# Editing a nanobody against sporulation protein YabP

Target, YabP from Eubacteriales (possibly a single domain of it): MPQDKLNQMISHHLILQNREKLSVSGVEDVENFDDREIVIVTSHGKLTVTGSGLHMGRLSLDEGELAIEGIVDTLEYSADHDRRGFLSRLFG

Starting nanobody (VHH): QVQLQESGGGLVQAGGSLRLSCVASGRTSGLDSTVWFRQAPGKERKFVAAIQPSGITYAESVKGRFTISRDNAKNTVHLQMNSLKPEDTAVYYCHSYDSGLRESYWGKGTQVTVSS

In silico complex, binder last:
């Protein structure tokens, strides 16, 4: 039984093969795209993939799956930055 | 080498329709994935729609309003945009990938402006 949103979501995982193919699950959206950087909105945070020759392979947002091909250099999650409203709610 | 050219952009009033085309020329055998992105001024480029061997995918913001289709005989992918809103204003880019050559290609973009 999920106790918070992250625990109730479709599982999110990464499978990286030979640093040339990255399979991502839990994909909600694809933002910012370049052959050196792809930003993916996942069920467990924004994931930034950097590298060279990057491109999207198979994409299915209905199934939440994305394959990225190319040479992968880094994988970095960033916290969703709360808007100013989050800080305001700390007072209320 | 492959070249992509978008066309069909323009100025349209909210609620209207436009049909974008992405035409591939040059050595086009093996092109099997075409993706539309859009970029509004001062914003990040965002995914719009894809047509791939695995199927068709739409961004949530355009589902039910946009339709992507392919005419393989003409090496053309279309994006039919209905019920346009001012927030659809952007430069629309097509991107194609050739899996045989492991190369990707971008068009130069076509401007879509939706006035209220």
């Amino acid at each position: 039984m999920p106790q918070d949103k992250l625990n109730q979501m479709i599982s999110h995982h990464l499978i990286l093969q030979n640093r040339e193919k990255l399979s991502v699950s839990g994909v909600e959206d694809v933002e910012n795209f370049d052959d050196r950087e792809i930003v993916i909105v996942t069920s467990h945070g924004k994931l930034t993939v950097t590298g060279s020759g990057l491109h999207m392979g198979r994409l299915s947002l209905d199934e939440g799956e994305l394959a990225i091909e190319g040479i992968v250099d880094t994988l970095e999650y960033s916290a969703d930055h709360d808007r100013r409203g989050f800080l305001s709610r700390l007072f209320g | 080498q492959v070249q992509l050219q978008e066309s069909g952009g323009g100025l349209v009033q909210a609620g209207g329709s436009l049909r974008l085309s992405c035409v591939a020329s040059g050595r086009t055998s093996g092109l099997d994935s075409t993706v539309w992105f859009r970029q509004a001024p001062g914003k990040e480029r965002k995914f719009v729609a894809a047509i791939q061997p695995s199927g068709i995918t739409y961004a949530e913001s355009v589902k039910g309003r946009f339709t992507i289709s392919r005419d393989n005989a003409k090496n053309t992918v279309h994006l039919q945009m209905n019920s346009l809103k001012p927030e659809d204003t952007a430069v629309y880019y097509c991107h194609s990938y050739d899996s045989g050559l492991r190369e990707s290609y971008w068009g130069k973009g076509t401007q879509v402006t939706v006035s209220s």

The site consists mainly of target strands and spans D29 to D35 and G53 to D62. It offers hydrophobic side chains (V30, F33, M56, L59, L61), several acidic ones, and backbone groups available for hydrogen bonding. Numbering is sequential along each chain and follows no antibody scheme.

All structures and outcomes here come from computation, and none has been measured in an experiment. Each mutant is built on the current lead, the best design so far, and compared with it. Edits always belong to the binder and come in groups, so their individual effects can only be inferred.

## Q52S, T57I, Y58F

In CDR2, Q52 and T57 hydrogen-bond to the backbone of target L59, while Y58 grazes target L61. What follows from changing all three?

Prediction: The mutant greatly underperforms the starting design in silico and cannot be placed reliably. Serine may be too short to keep its backbone bond, and isoleucine has no hydroxyl to offer.

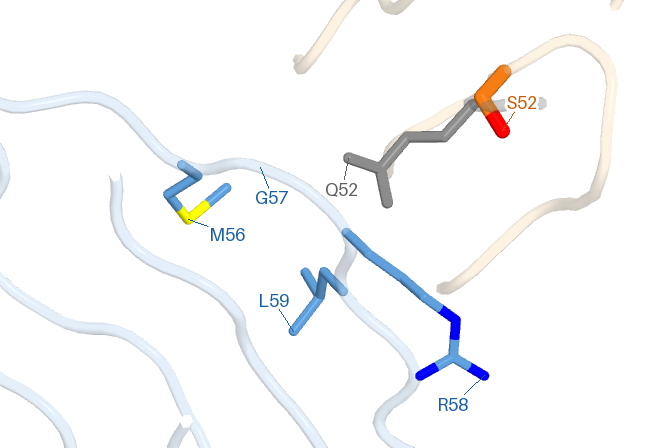
Q52S overlaid on the earlier pose near target M56 to L59, with the old side chain gray, the new one orange and target residues blue. Each close-up shows one of several predicted models, with close polar atoms joined by dashes; the description keeps to bonds found in a majority of the models.

## Q52Y, T57F, Y97H

Binder Q52 and T57 bond to the target backbone, and Y97 in CDR3 bonds to target H55 and E69. How do two new aromatic rings and a histidine fare?

Prediction: Predicted affinity is far lower. No dependable pose emerges, perhaps because the rings fit poorly against the target strand.

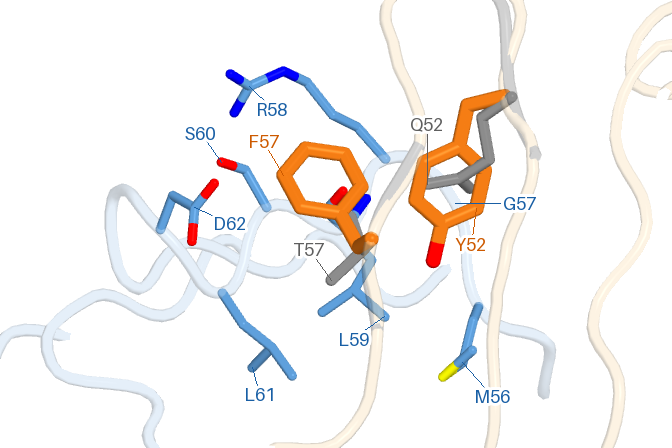
Q52Y and T57F overlaid on the earlier pose, beside target M56 to D62.

## V35F, T57Y, H95T

V35 in CDR1 touches target M56, T57 lies against target L59 and L61, and H95 in CDR3 meets target F33. What if the first two grow and the third shrinks?

Prediction: The combination is computed to be unfavorable. Its placement is uncertain, so contacts cannot explain the loss.

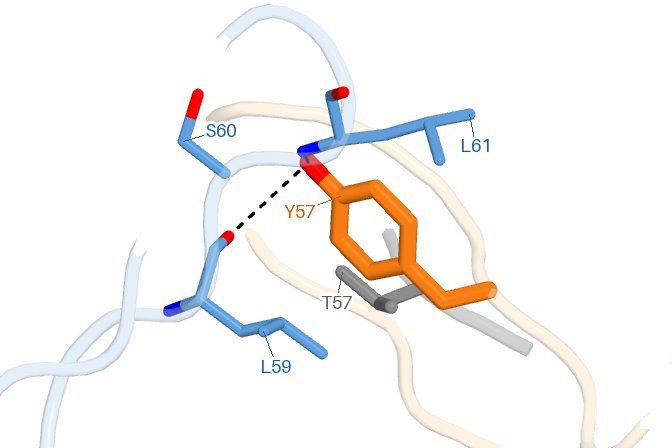
T57Y beside target L59, S60 and L61.

## S54T, T57S, R102K

In CDR2, S54 rests against target R58, and T57 against target L59 and L61. R102 in CDR3 has no lasting contact. Do these conservative edits matter?

Prediction: This mutant outperforms the start in silico and becomes the current lead. Binder T54 still meets target R58, while S57 keeps the backbone bond to target L59 but gives up contact with L61. The contacts offer no clear reason for the gain.

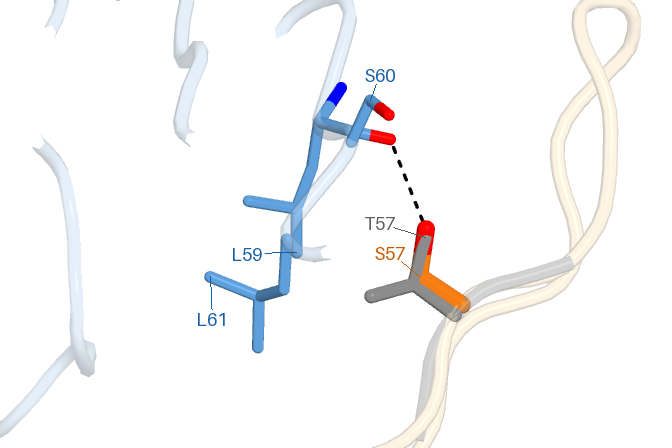
T57S with target L59, S60 and L61.

## S33R, Y97W, L101T

S33 in CDR1 only brushes target M56, Y97 bonds to target H55, and L101 in CDR3 has no steady partner. What comes of enlarging the first two and making the third polar?

Prediction: The result is a predicted loss. Binder R33 bonds to the backbone of target M56 and G57, and W97 touches target G53 while retaining a bond to H55. These added contacts leave the loss unexplained.

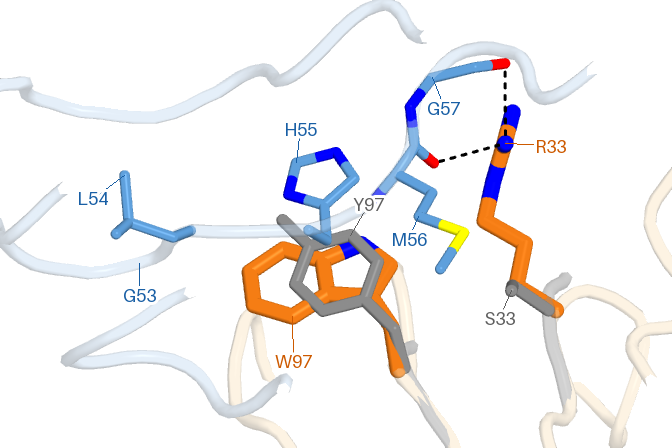
Y97W and S33R near target G53 to G57, with the old binder laid onto the new pose.

## Q52I, A59R, Y97W

Binder Q52 bonds to the backbone of target G57 and L59, A59 in CDR2 skims target L61, and Y97 engages target H55. How do more hydrophobic surface and a positive charge fare?

Prediction: Predicted affinity is higher, and all three edits are carried forward. I52 settles against target M56 and R58, R59 forms a salt bridge with target D29, and W97 covers target G53 and H55. Together these plausibly outweigh the lost hydrogen bonds, including one between framework R45 and target N32.

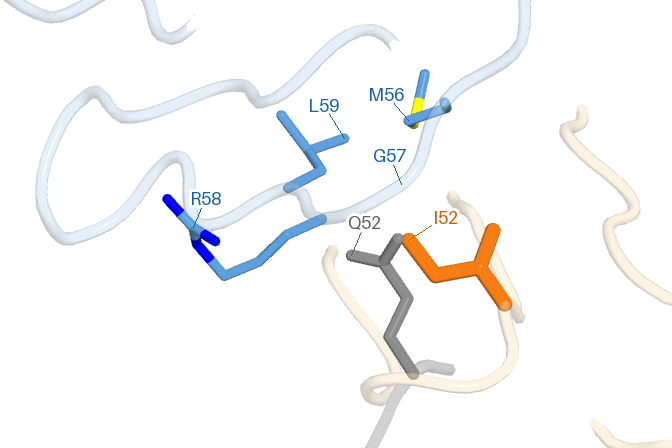
Q52I beside target M56 to L59.

## G30S, S33R, V35L

In CDR1, G30 has no stable contact, S33 scarcely reaches target M56, and V35 leans on that same methionine. What do larger side chains do here?

Prediction: They bring a predicted gain, making this mutant the current lead. R33 lies along target H55 and bonds to the M56 backbone, while L35 spans target F33 and M56, probably filling that hydrophobic patch better than valine. Elsewhere, binder S104 and W106 gain hydrogen bonds to target D35 and D34, respectively. S33R also appears in an earlier losing mutant, so accompanying edits matter.

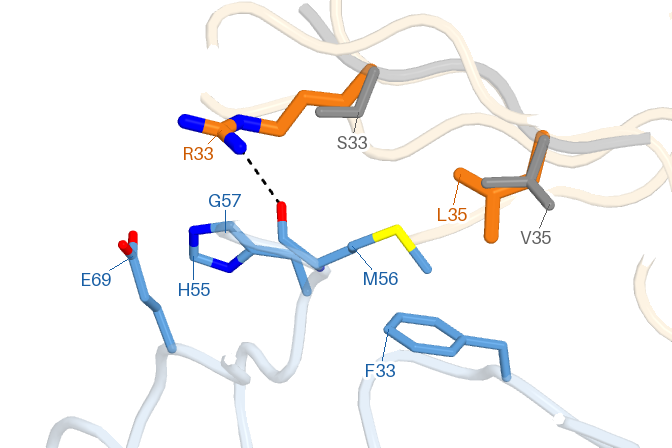
S33R and V35L with target F33, H55 and M56.

## A50L, Y58W, S104G

In CDR2, A50 and Y58 lightly touch target M56 and L61, respectively. S104 in CDR3 hydrogen-bonds to target D35 through both side chain and backbone. What if CDR2 gains bulk while that serine becomes glycine?

Prediction: The predicted loss is large. L50 reaches target L59, but G104 hardly contacts target D35, and binder W106 loses its bond to target D34. Removing the hydroxyl and adding flexibility may loosen this end of CDR3.

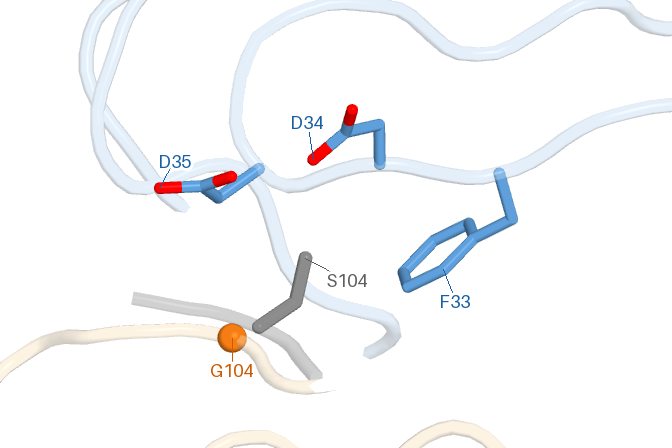
S104G beside target F33, D34 and D35.

## R33N, L35V, R59A

Binder R33 contacts target H55 and M56, L35 contacts target F33 and M56, and R59 pairs with target D29. What happens when all three are shortened?

Prediction: The mutant underperforms by a wide margin in silico. N33 keeps the backbone bond to target M56, but V35 and A59 make only glancing contacts. Reduced packing and the missing salt bridge are likely contributors.

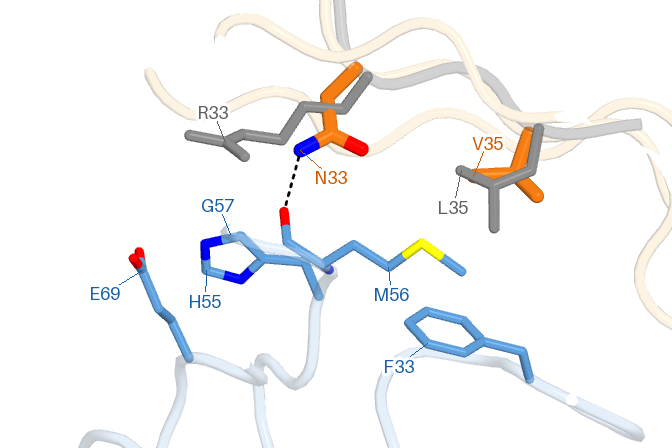
R33N and L35V near target F33, H55 and M56.

## I52F, T54N, S104R

Binder I52 sits against target M56 and R58, T54 now bonds to the backbone of target G57, and S104 holds target D35. How does the site receive these larger replacements?

Prediction: They are computed to be highly unfavorable, with no trustworthy pose. Arginine complements aspartate in charge, but may be too long to reproduce serine's close hydrogen bonds.

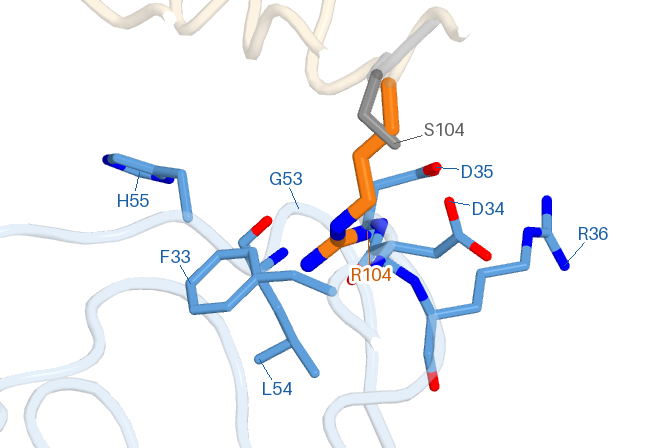
S104R overlaid on the earlier pose, near target D34, D35 and R36.

## R33V, R59Q, S104P

Binder R33, R59 and S104 make polar contacts with target M56, D29 and D35, respectively. What is the effect of removing both charges and introducing proline?

Prediction: Predicted affinity is much lower, and the binding geometry is unresolved. Proline lacks both a hydroxyl and a backbone NH, and glutamine cannot form a salt bridge, so several links may fail together.

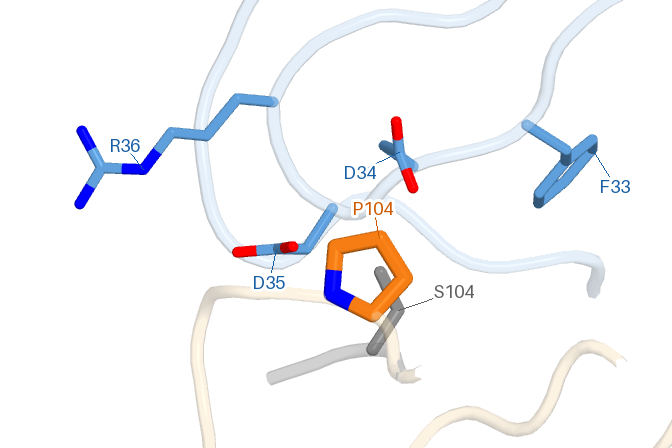
S104P overlaid on the earlier pose, beside target F33 to R36.

## L35V, I52S, T54Y

Binder L35 and I52 both contact target M56, while T54 bonds to target G57. What if bulk moves from the first two positions to the third?

Prediction: A large predicted loss follows. Y54 lies against target G57 and R58, but V35 and S52 scarcely reach target M56, and binder S57 loses its backbone bond to target L59. Poorer coverage of the methionine is a plausible cause.

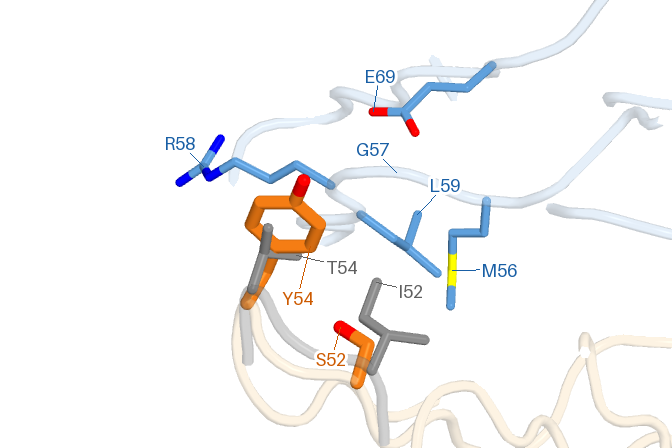
T54Y and I52S with target M56 to L59.

## L35F, R59Y, S104R

Binder L35 occupies the patch at target F33 and M56, while R59 and S104 engage target D29 and D35. How do two aromatics and an arginine compare?

Prediction: They fall far short of the current lead in silico. With no reliable pose, crowding and loss of the salt bridge remain only possible explanations.

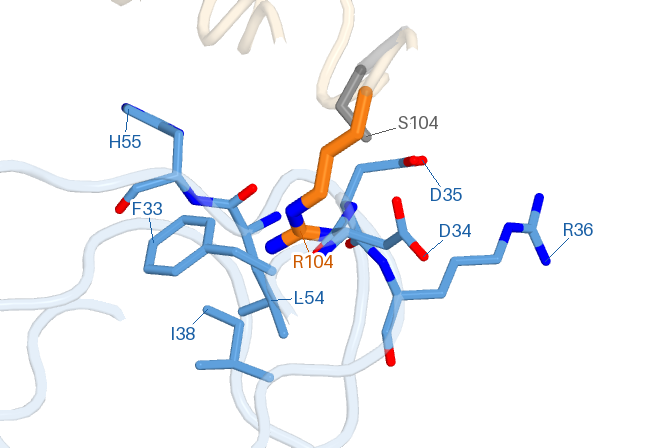
S104R overlaid on the earlier pose, near target F33 to R36 and I38.

## T54Y, S57H, S104K

Binder T54, S57 and S104 hydrogen-bond to target G57, L59 and D35, respectively. What happens when these small hydroxyl residues give way to larger ones?

Prediction: The exchange is computed to be strongly unfavorable, and the nanobody finds no convincing placement. Larger side chains may prevent a close approach to the target backbone.

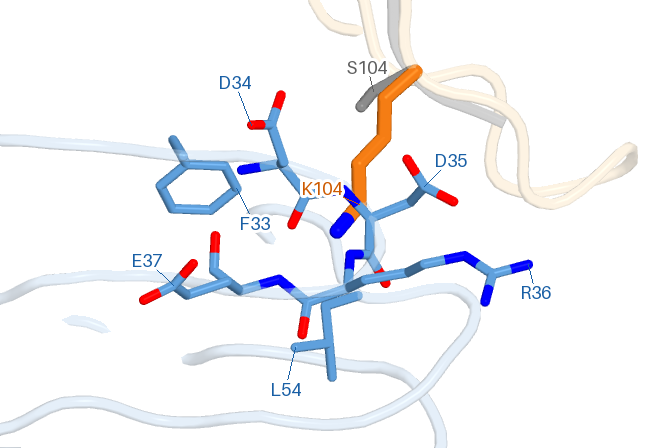
S104K overlaid on the earlier pose, beside target F33 to E37.

## L35M, I52R, T54S

Binder L35 and I52 share target M56, and T54 bonds to neighboring target G57. How do a flexible methionine, a charged arginine and a smaller serine perform?

Prediction: Predicted affinity drops sharply. M35 keeps leucine's partners and R52 still meets target M56, but S54 loses the backbone bond. Binder R33 also loses its hold on target H55 and M56, possibly disturbed by the new positive charge nearby.

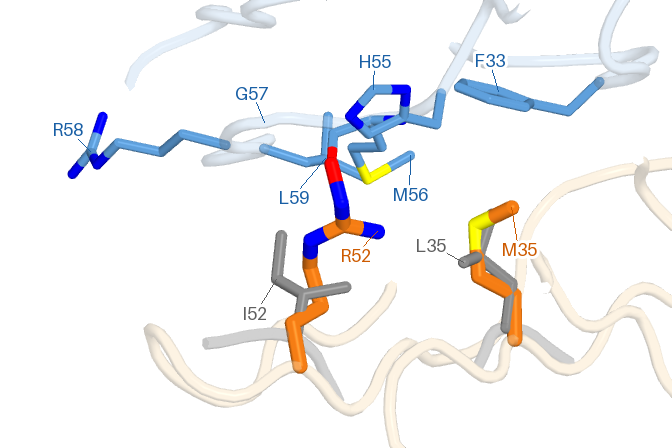
I52R and L35M with target F33 and H55 to L59.

## L35F, S57Y, Y58P

Binder L35 touches target F33 and M56, S57 bonds to target L59, and Y58 brushes target L61. What do two new aromatics and a proline do?

Prediction: The mutant underperforms badly in silico and has no well-defined pose. The rings may crowd the interface, and proline could distort CDR2.

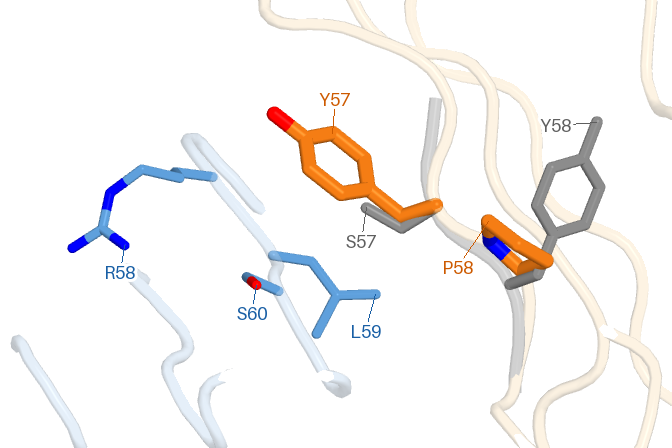
S57Y and Y58P beside target R58, L59 and S60.

## R33Q, R59L, W97Y

Binder R33 contacts target H55 and M56, R59 pairs with target D29, and W97 rests on target D35, G53 and H55. What comes of two neutral replacements and a smaller ring?

Prediction: Predicted affinity is lower. Q33 preserves arginine's contacts, and Y97 still meets target H55 and bonds to the G53 backbone. The new leucine cannot pair with target D29, which may account for part of the loss.

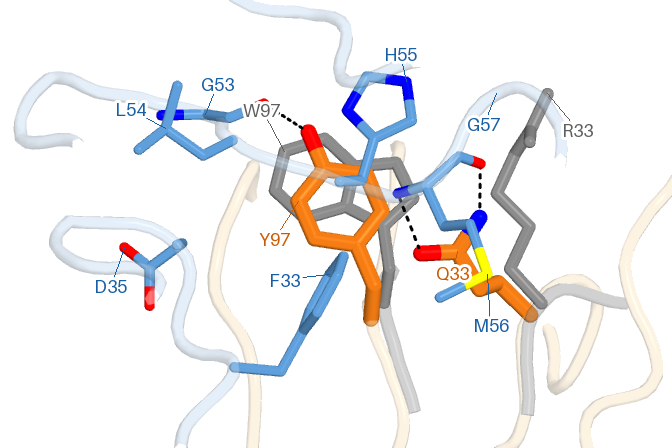
W97Y and R33Q near target D35, G53, H55 and M56.

## R33N, R59A, W97R

Binder R33 and W97 both lie against target H55, and R59 bridges to target D29. What if both arginines are shortened and a new one replaces the tryptophan?

Prediction: This gives a steep predicted loss, with no credible pose. Giving up both the broad aromatic surface and the salt bridge probably contributes.

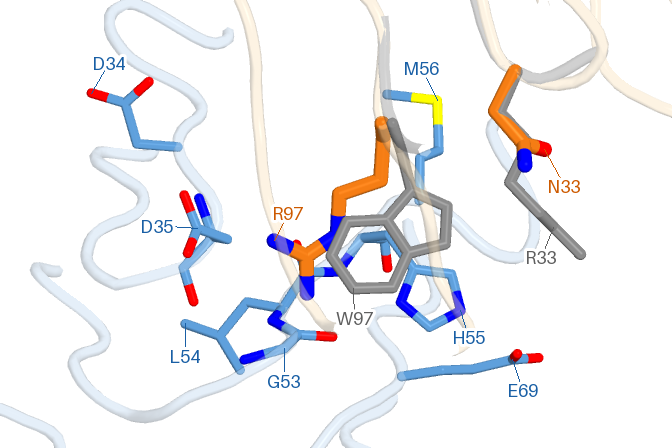
W97R and R33N overlaid on the earlier pose, near target D35 and G53 to M56.

## Y58N, R59W, S104I

Binder Y58 grazes target L61, while R59 and S104 engage target D29 and D35. How does the design fare with asparagine at 58 and hydrophobic residues at the other two positions?

Prediction: The set is computed to be very unfavorable, and its placement is uncertain. Tryptophan and isoleucine are probably poor partners for the two aspartates.

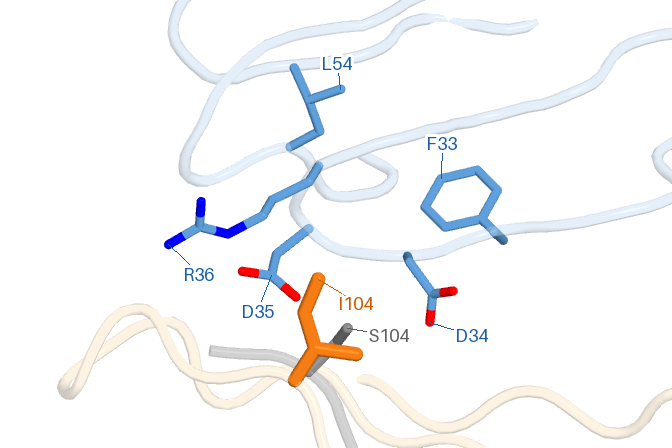
S104I overlaid on the earlier pose, beside target F33 to R36.

## The resulting design

The best design overall is the mutant made with G30S, S33R and V35L, which also inherits Q52I, S54T, T57S, A59R, Y97W and R102K. It far outperforms the start in silico, although confidence in its modelled interface is moderate.

Final sequence: QVQLQESGGGLVQAGGSLRLSCVASGRTSSLDRTLWFRQAPGKERKFVAAIIPTGISYRESVKGRFTISRDNAKNTVHLQMNSLKPEDTAVYYCHSWDSGLKESYWGKGTQVTVSS

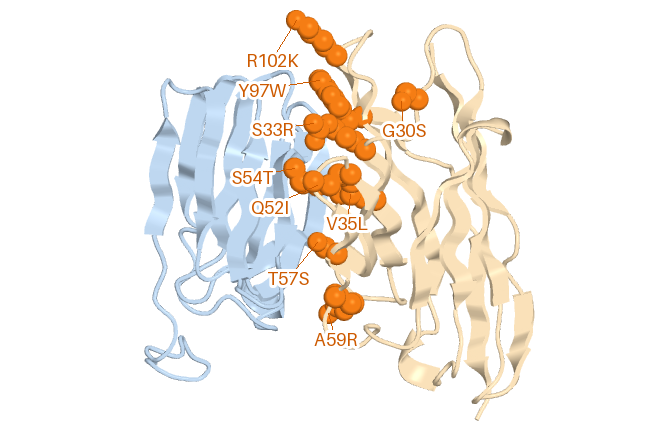
The whole final complex, with the target pale blue, the binder pale orange and side chains that differ from the start as orange spheres.

## What this target wants from a binder

The predictions favor medium-sized aliphatic side chains around target M56, namely leucine at binder position 35 and isoleucine at 52, with R33 and W97 lying against target H55. Unedited binder residues complete the patch: F37 and H95 meet target F33, and F47 contacts target V30, L59 and L61.

Around this patch, they favor arginine at binder position 59 for the salt bridge to target D29, and small hydroxyl residues at 54, 57 and 104 for hydrogen bonds to target G57, L59 and D35.

They argue against replacing binder S104 or R59, adding bulk at 57, placing phenylalanine at 35, or using serine, arginine or an aromatic at 52. Each preference is inferred from grouped edits, so none is established on its own.